# Redesigning a three-helix minibinder against a CsbD family protein, one round at a time

The surface covered here is a long, mostly helical face of a bacterial CsbD family protein from Pseudomonadota. It has greasy and aromatic patches, with lysines, arginines and acids scattered around them, and the chain ends in a loop-like C-terminal tail. The binder is a 72-residue minibinder with three helices, and helix 1 supplies most of the contacts. Both the structures and the outcomes are computed, not measured: each verdict reflects how a structure prediction model scored the interface of that variant.

Target sequence: MNRDQAEGKFDQIKGEIKKAWGKLTDDEIMLYDGQKDLFFGKMKEKYGLAKDAVETRIKEFEKACPTCSSTDTDKPTKVA

Starting binder sequence: SNLYLSDKEILRLFIKFVIYLVIVFKEKGPEAAREAIENFKKIIKKMVPPDKAELMIKHLELLHEDLKKEAQ

Co-folded model of the target and the binder:
């Protein structure tokens, strides 16, 4: 599957969710990839979210799916 | 593989749905949030490998319980 096919399927899910998510922008979700603390701070500020519960469940999911997070857990660099 | 989301796309989908679920819970209550999880299960069956789909749903159900406890 190429990127365009993967984006097409993701857009179907996103389209369904976007109708209900009118309040949450794609840019806000992208903060998680780069600035987790800012992301959670913004979610608490804008939506009054239960930051601890949300953060806990996202972290636990990442722990249970290490290949879903960054690739730094794949293997150490063979620099030495 | 060829028809499934990548693992990174799965994480991003999970995060998006986590945020959606909290908003639904807050605005419409725990029953609406439960219904949203059921709809999400149907959507991801075709796009997420079964083991990863089960993992997503498990953690969303745990989040739903966390939210109920905090609402008390």
């Amino acid at each position: 599957m190429n990127r365009d096919q993967a984006e097409g399927k993701f857009d179907q899910i996103k389209g369904e969710i976007k109708k209900a998510w009118g309040k949450l922008t794609d840019d806000e979700i992208m903060l998680y990839d780069g600035q987790k603390d800012l992301f959670f701070g913004k979610m608490k500020e804008k939506y009054g979210l239960a930051k601890d519960a949300v953060e806990t469940r996202i972290k636990e999911f990442e722990k249970a799916c290490p290949t879903c997070s960054s690739t730094d857990t794949d293997k150490p660099t063979k620099v030495a | 593989s060829n028809l499934y989301l990548s693992d990174k796309e799965i994480l991003r989908l999970f995060i998006k749905f986590v945020i959606y679920l909290v908003i639904v819970f807050k605005e419409k209550g725990p029953e609406a949030a439960r219904e949203a999880i059921e709809n999400f299960k149907k959507i991801i069956k075709k796009m997420v490998p079964p083991d990863k789909a089960e993992l997503m749903i498990k953690h969303l159900e745990l989040l739903h319980e966390d939210l109920k406890k905090e609402a008390q």

In the starting model, the binder's F14, L55 and M56 packed around the target's F61, while its V18 and L63 reached V54 and A53. Further along helix 1, I19 sat against the target's L24 and M43, and Y20 against I17, A20 and W21. Two salt bridges framed the contact: binder R12 with target D33, and binder D66 with target R57. Each round below changed the best design so far, which I call the baseline.

## 1. K8→R, L11→I, L55→Y

Together, these three changes were disfavored by the calculation, so the starting design remained the baseline. K8, near the start of helix 1, had loose contacts with target residues from T67 to T71; R8 kept only a marginal one with C68. On the same helix, I11 still packed on F61 and C68, as L11 had, and added E62. On helix 3, Y55 kept F61 and A64 but lost L55's contact with C65. The contacts thinned in two places, but the round can't say which change did the damage.

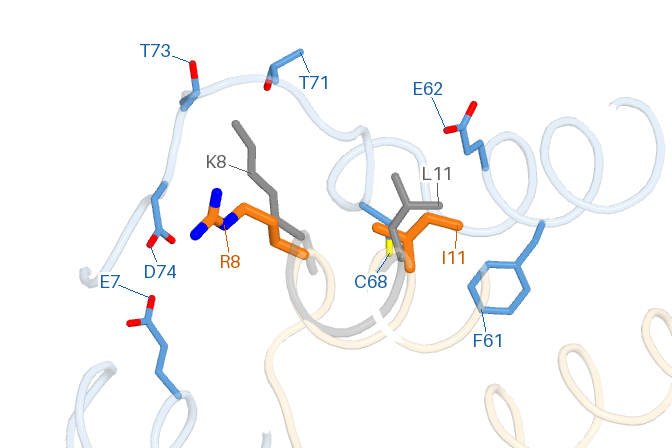
Close-up of K8→R and L11→I near target residues F61, E62, C68 and D74, with the old side chains in gray, the new ones in orange and the target's residues in blue. Dashes in these pictures mark polar contacts in a single prediction; the discussion ignores those that don't recur across predictions.

## 2. K52→R

This single change on helix 3 was predicted to be harmless, with no real gain or loss, and the baseline stayed put. K52 had packed on the target's C65 and C68. R52 held on to C65, gave up C68 and formed a hydrogen bond to T67. Both side chains are long and positively charged, which probably explains why one could stand in for the other.

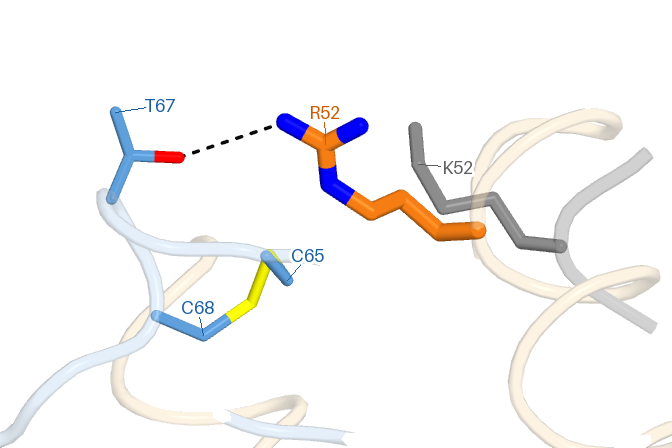
Close-up of K52→R with target residues C65, T67 and C68.

## 3. I23→T

The calculation saw little difference here either, and the baseline was kept. I23, in the second half of helix 1, had packed on the target's Y47. Threonine is smaller and more polar, and its contact with Y47 was only marginal. Since the modelled interaction held steady, that one greasy contact seems to have carried little weight by itself.

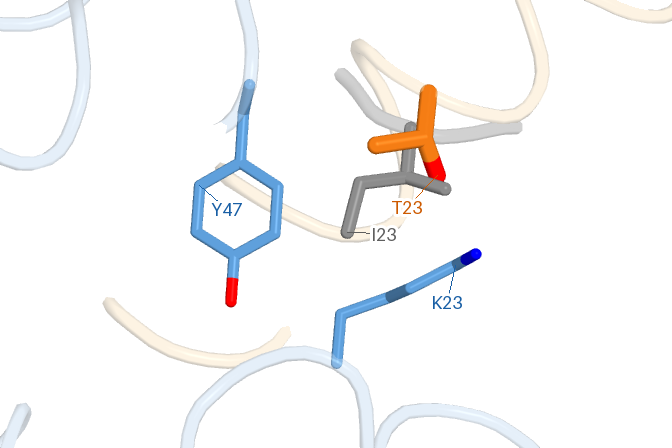
Close-up of I23→T with target residues K23 and Y47.

## 4. K16→R

The modelled interaction got stronger with this change, and the K16→R design became the new baseline. K16, in the middle of helix 1, had packed on the target's W21 and I29. R16 still packed on I29, but its side chain also formed a salt bridge with D26 and a hydrogen bond to the backbone of L24. It did so despite sitting near K18, a like charge. Arginine can make several polar contacts at once, which likely helped. Small shifts elsewhere, such as a new salt bridge between binder K8 and target D33, may have contributed too.

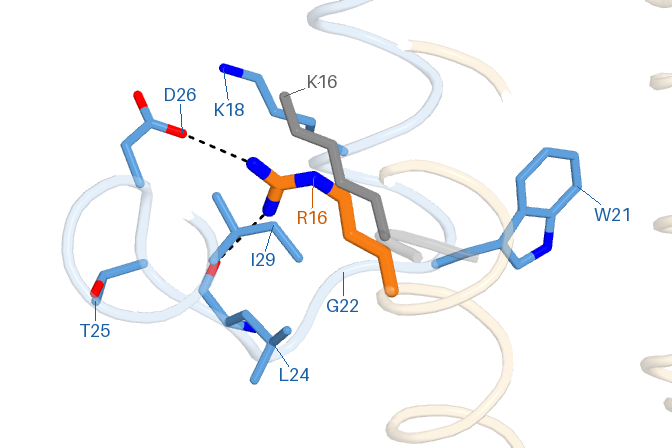
Close-up of K16→R with target residues K18, W21, L24, D26 and I29.

## 5. I19→G, F40→R, L55→Y

This trio was expected to be a much weaker binder, so the baseline did not move. I19, on helix 1, had packed on the target's L24, M43 and Y47, and glycine left only faint contacts there. F40, on helix 2, had packed on W21, while R40 had no steady partner. Y55 again lost C65 but kept F61 and A64. Glycine has no side chain to fill a greasy pocket, so I19→G is a natural suspect, though the three changes were never separated.

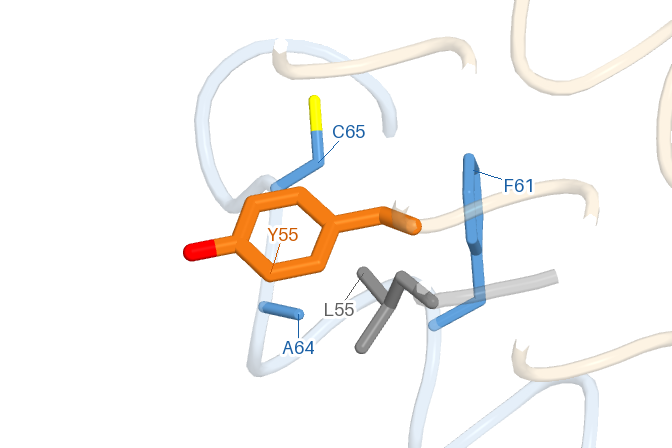
Close-up of L55→Y with target residues F61, A64 and C65.

## 6. L3→I

Swapping one greasy residue for another in the binder's N-terminal loop came out about even, and the baseline was retained. L3 had packed on the target's F10; I3 had no steady contact with the target at all. The salt bridge between binder K8 and target D33 also disappeared from the model, as did L11's packing on Y32. That these losses cost so little suggests that L3 was only weakly engaged.

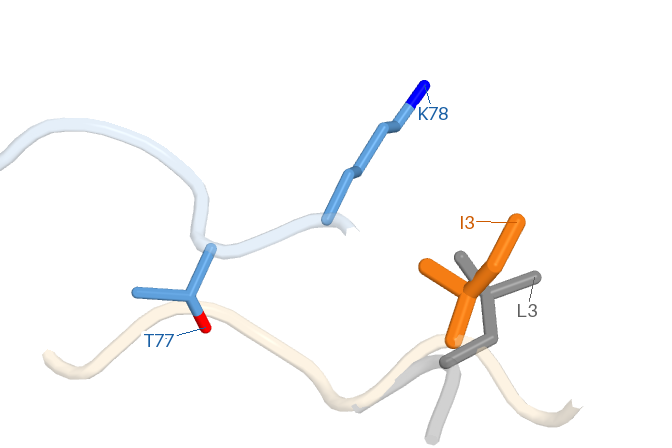
Close-up of L3→I near target residues T77 and K78, with the old binder laid onto the new pose.

## 7. L3→Y, D7→P, K8→R

These changes at the N-terminal end were computed to be favorable as a set, and the design carrying all three became the baseline. Y3 packed on P76, T77 and K78 in the target's tail, where L3 had touched F10. P7 gave up D7's hydrogen bond to T67 but kept its packing on T67 and C68 and added D74 and K75. R8 kept the salt bridge with D33, and its backbone formed a hydrogen bond to D74.

The neighbors joined in: the backbones of binder N2 and Y4 now hydrogen-bonded to those of target V79 and T77. One plausible reading is that an uncharged proline sits more comfortably beside the acidic D74 than an aspartate would. The gain still belongs to the set, not to any one member.

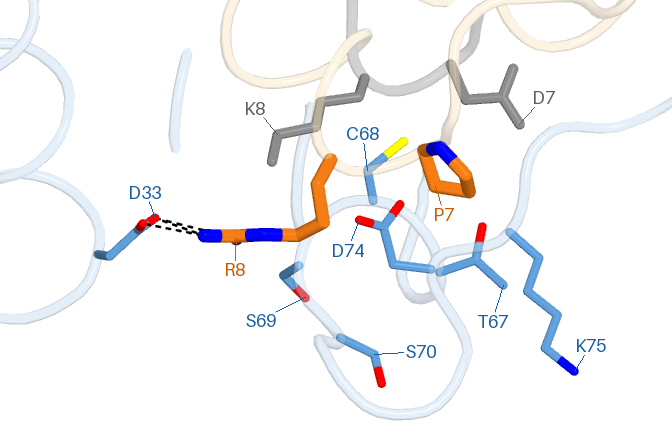
Close-up of D7→P and K8→R with target residues D33, T67, C68, D74 and K75.

## 8. V22→Y, V24→I, E35→R, L55→P

This four-part change was also favored by the calculation, and it became the new baseline. V22, on helix 1, had packed on the target's L49. Y22 kept that contact, added V54, and its side chain formed a hydrogen bond to the backbone of G48. Position 24 on helix 1 and position 35 on helix 2 had no steady target contact before or after. P55, on helix 3, kept F61 and A64 but lost C65.

Binder K26 lost its hydrogen bonds to the backbones of Y47 and G48, so the trade was not all one way. Tyrosine offers both an aromatic ring and a polar group, which suits a spot with greasy neighbors and an exposed backbone. That makes Y22 the likeliest contributor, but nothing here isolates it.

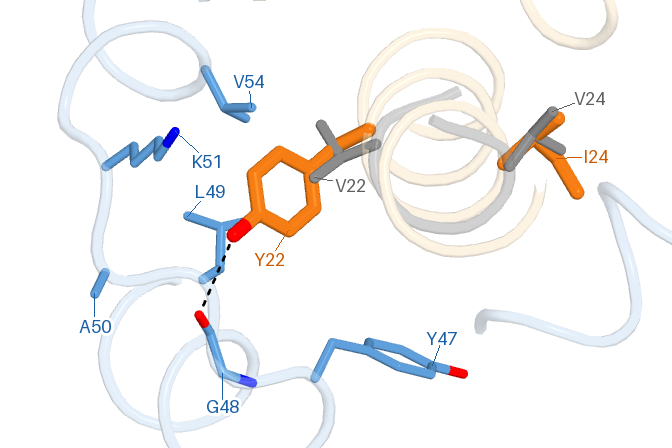
Close-up of V22→Y and V24→I with target residues Y47, G48, L49 and V54.

## 9. Y20→M

Replacing this helix 1 tyrosine was predicted to be harmless and no more than that, so the baseline carried on. Y20 had hydrogen-bonded to the target's E16 and packed on E16, K19, A20 and K23. M20 turned to a greasier set: I17, A20 and W21. The likely reason for the tie is that this patch offers both polar and nonpolar partners, so losing one kind of contact was offset by gaining the other.

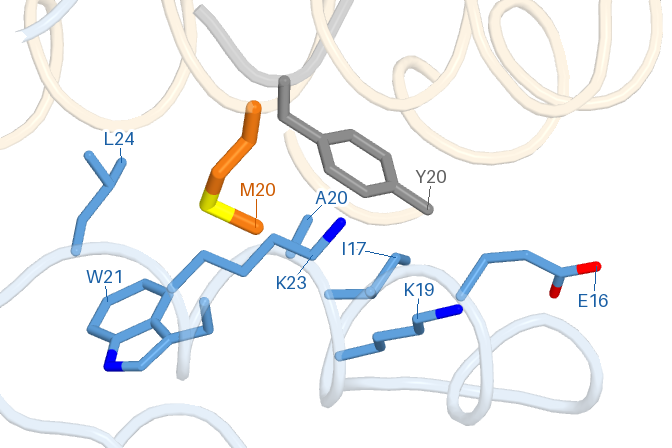
Close-up of Y20→M with target residues E16, I17, K19, A20, W21 and K23.

## 10. K28→N

This change near the end of helix 1 left the modelled interaction essentially unchanged, and the baseline was not replaced. Neither K28 nor N28 had a steady contact with the target. With nothing to gain or lose at the interface, a flat result is what one would expect.

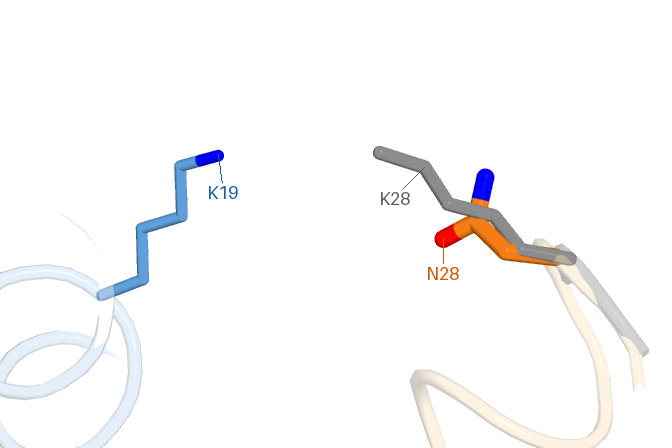
Close-up of K28→N with target residue K19.

## 11. K28→T

Threonine at the same position was computed to be neutral as well, and the baseline held. T28 had no steady target contact, just like K28. Elsewhere, binder R8 exchanged its salt bridge with D33 for one with D74, with no clear effect on the prediction. Position 28 seems to lie outside the working interface.

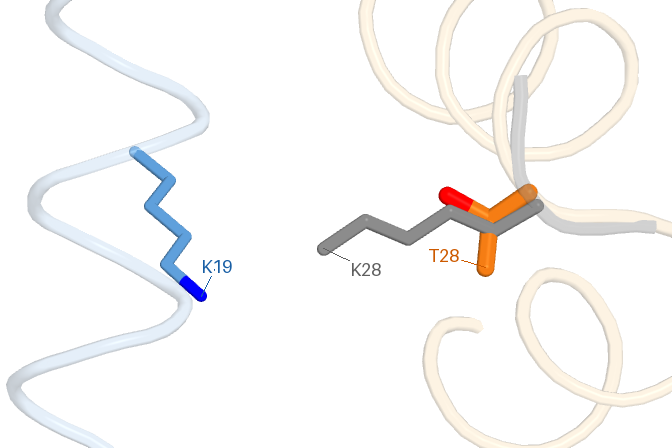
Close-up of K28→T with target residue K19.

## 12. V18→I

Adding a little bulk in the middle of helix 1 was expected to make neither a stronger nor a weaker binder, and the baseline was unchanged. V18 had packed on the target's V54 and I58; I18 kept I58 and exchanged V54 for R57. Nearby, Y22 picked up A50 while L63 lost R57. Both side chains are greasy and similar in size, which fits the even result.

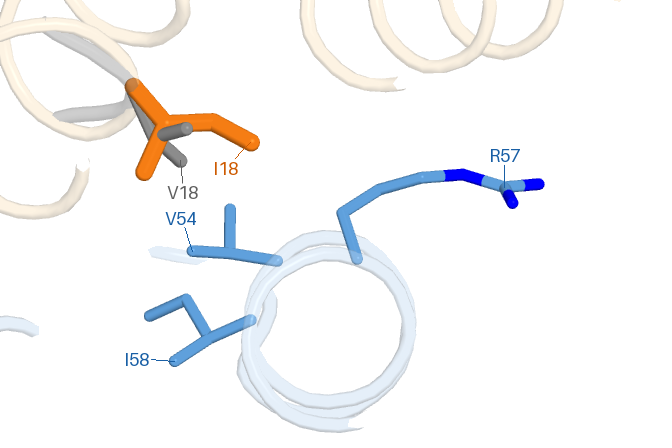
Close-up of V18→I with target residues V54, R57 and I58.

## 13. Y4→F, R8→N, Y20→R, E70→D

In combination, these were computed to be strongly unfavorable, and the baseline stood. F4 lost the backbone pairing with T77 and the packing on T77, K78 and V79, moving to F10 instead. N8 lost the salt bridge with D33 and the backbone hydrogen bond to D74. R20 hydrogen-bonded to the backbone of A20 but sat close to K23, a like charge. Position 70, near the end of helix 3, had hardly any contact to lose.

Losing R8's positive charge next to two acids is a reasonable part of the explanation. The share owed to each change is unknown.

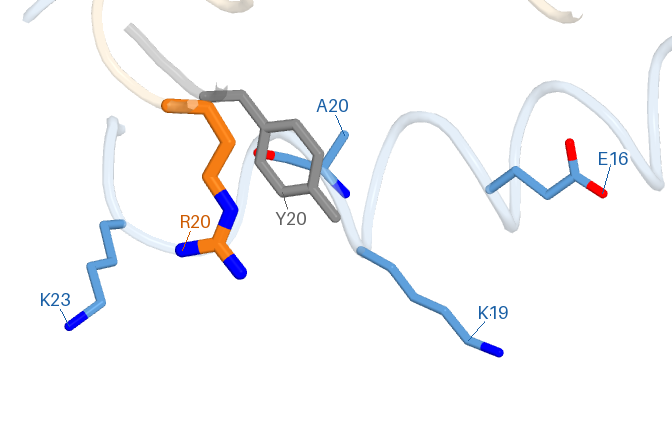
Close-up of Y20→R with target residues E16, K19, A20 and K23.

## 14. L11→G, Y20→M, H59→Q, D66→E

This combination was disfavored by the calculation, and the baseline survived it. L11 had packed on the target's Y32, F61, E62 and C68, and G11 barely reached F61 and C68. M20 made the same contacts as it had alone. Q59 gained a hydrogen bond to R57, while E66 lost D66's salt bridge with that same residue. The whole binder also shifted in the model, and N2 let go of V79.

Since Y20→M alone had been neutral, the trouble probably came from the other changes or from the combination. The missing bulk at position 11 is one candidate.

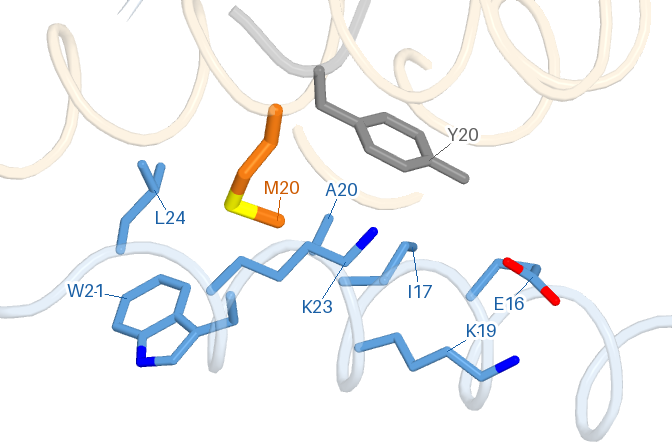
Close-up of Y20→M with target residues E16, I17, K19, A20, W21 and K23.

## 15. R16→L

This single change was predicted to be very harmful, and the baseline stayed. R16 had made a salt bridge with the target's D26, hydrogen bonds to the backbones of W21 and L24, and packing on both of those residues. L16 packed on F10, K14 and I17 instead. Leucine is greasy and uncharged, so it could not replace the polar contacts, and its new packing evidently did not compensate. With only one residue changed, the drop can be assigned to this position.

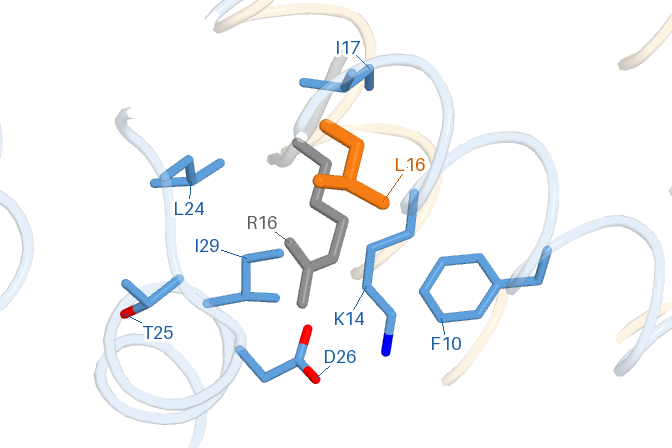
Close-up of R16→L with target residues F10, K14, I17, L24, D26 and I29.

## 16. I43→M

On helix 2, this swap made no appreciable difference to the predicted binding, and the baseline was kept. I43 had packed on the target's F10, I13 and I17. M43 kept the two isoleucines and lost F10. One flexible greasy side chain replaced another, so most of the nonpolar contact survived.

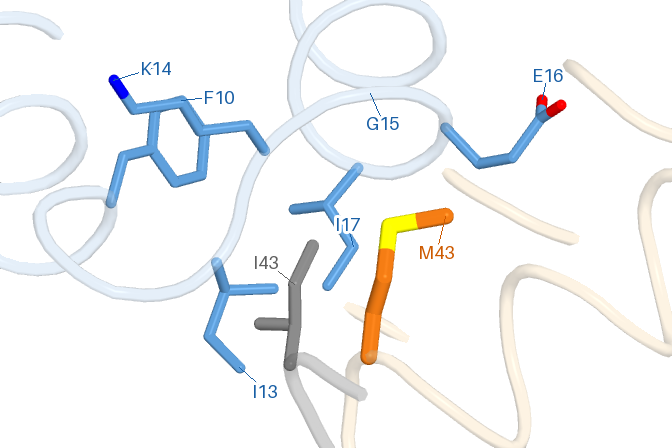
Close-up of I43→M with target residues F10, I13 and I17.

## 17. E9→R, I19→V, Y20→M, K28→N

Even with four changes at once, the modelled interaction was about as strong as before, and the baseline remained. E9's side chain had hydrogen-bonded to the backbone of M1; R9 had only a faint contact with D74. V19 kept L24 and M43, lost F39 and Y47, and gained L49. M20 again packed on I17, A20 and W21, and N28 barely met E16. Valine is smaller than isoleucine but still greasy, which may be why position 19 tolerated it within this set.

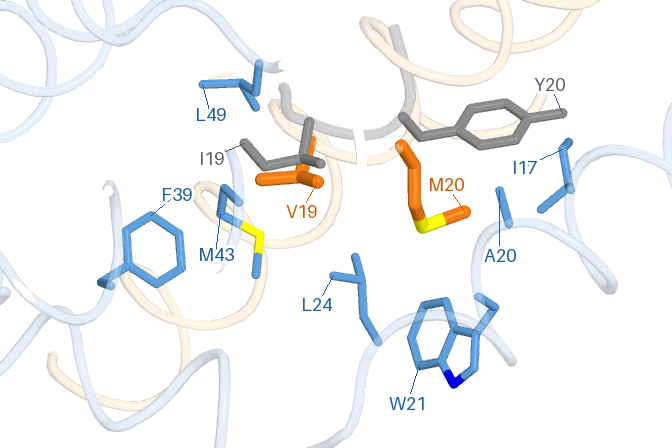
Close-up of I19→V and Y20→M with target residues I17, A20, W21, L24, F39, M43 and L49.

## 18. K28→N, N39→I, K45→H

This set was expected to be a weaker binder, and the baseline was left as it was. Positions 28 and 45 had no steady target contact before or after. On helix 2, I39 kept N39's packing on I13 and even added I17. Elsewhere, R8 lost its salt bridge with D33, Y20 its hydrogen bond to E16, and Y3 its contact with T77. K28→N had been neutral alone, so suspicion falls on the other two, but the contacts don't really explain the result.

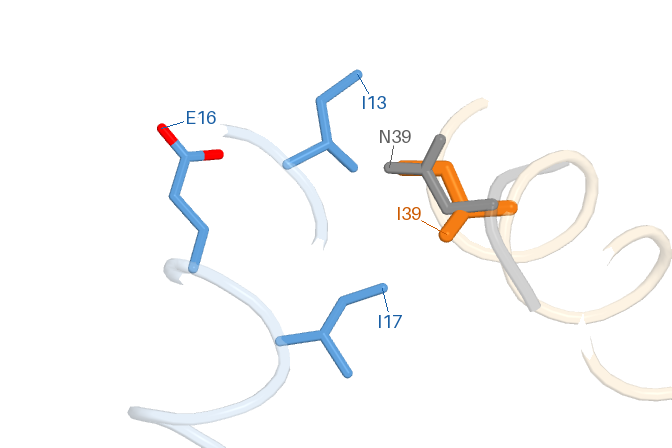
Close-up of N39→I with target residues I13, E16 and I17.

## The best design

The overall best was the design from round 8. It carries L3→Y, D7→P, K8→R, K16→R, V22→Y, V24→I, E35→R and L55→P, and it is predicted to be a far stronger binder than the starting design. Whether it binds in reality is unknown.

Best binder sequence: SNYYLSPREILRLFIRFVIYLYIIFKEKGPEAARRAIENFKKIIKKMVPPDKAEPMIKHLELLHEDLKKEAQ

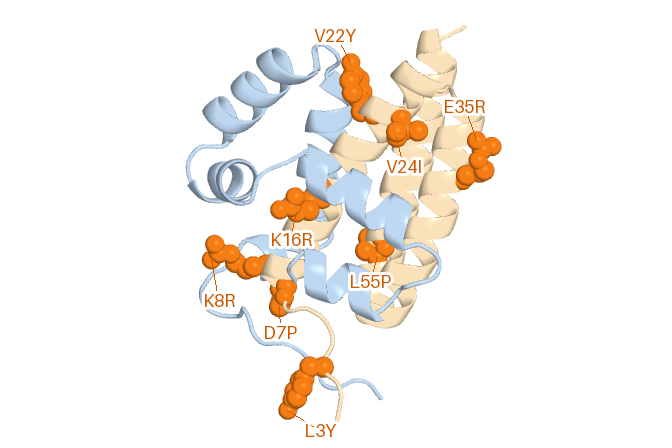
The whole final complex, with the target in pale blue, the binder in pale orange and the side chains that differ from the start shown as orange spheres.

## What this target wants from a binder

The clearest lesson concerns position 16. The predictions favor arginine there, next to the target's D26 and the backbones of W21 and L24. Lysine was weaker, and leucine much weaker.

Along the rest of helix 1, they favor greasy side chains facing the target's nonpolar patches. Position 18 accepted valine or isoleucine against I58. Position 19 accepted isoleucine, and valine within a neutral set, against L24 and M43. Glycine at 19 or 11 appeared only in sets that lost, so avoiding it there is sensible but not proven. Position 20 is more forgiving: tyrosine and methionine scored alike, while arginine, near the target's lysines, appeared only in a badly losing set.

At the N-terminal end, Y3, P7 and R8 were favored together, meeting the target's tail and D33. A positive charge at position 8 suits the nearby acids, and the set that removed it did poorly. Y22 is a promising partner for G48, L49 and V54, though it arrived with three other changes.

On helices 2 and 3, position 43 wants a greasy residue and worked with isoleucine or methionine, while position 52 worked with lysine or arginine. At position 55, proline came with a winning set and tyrosine with two losing ones, which is a hint and no more. Position 28 had little influence, so effort is better spent elsewhere.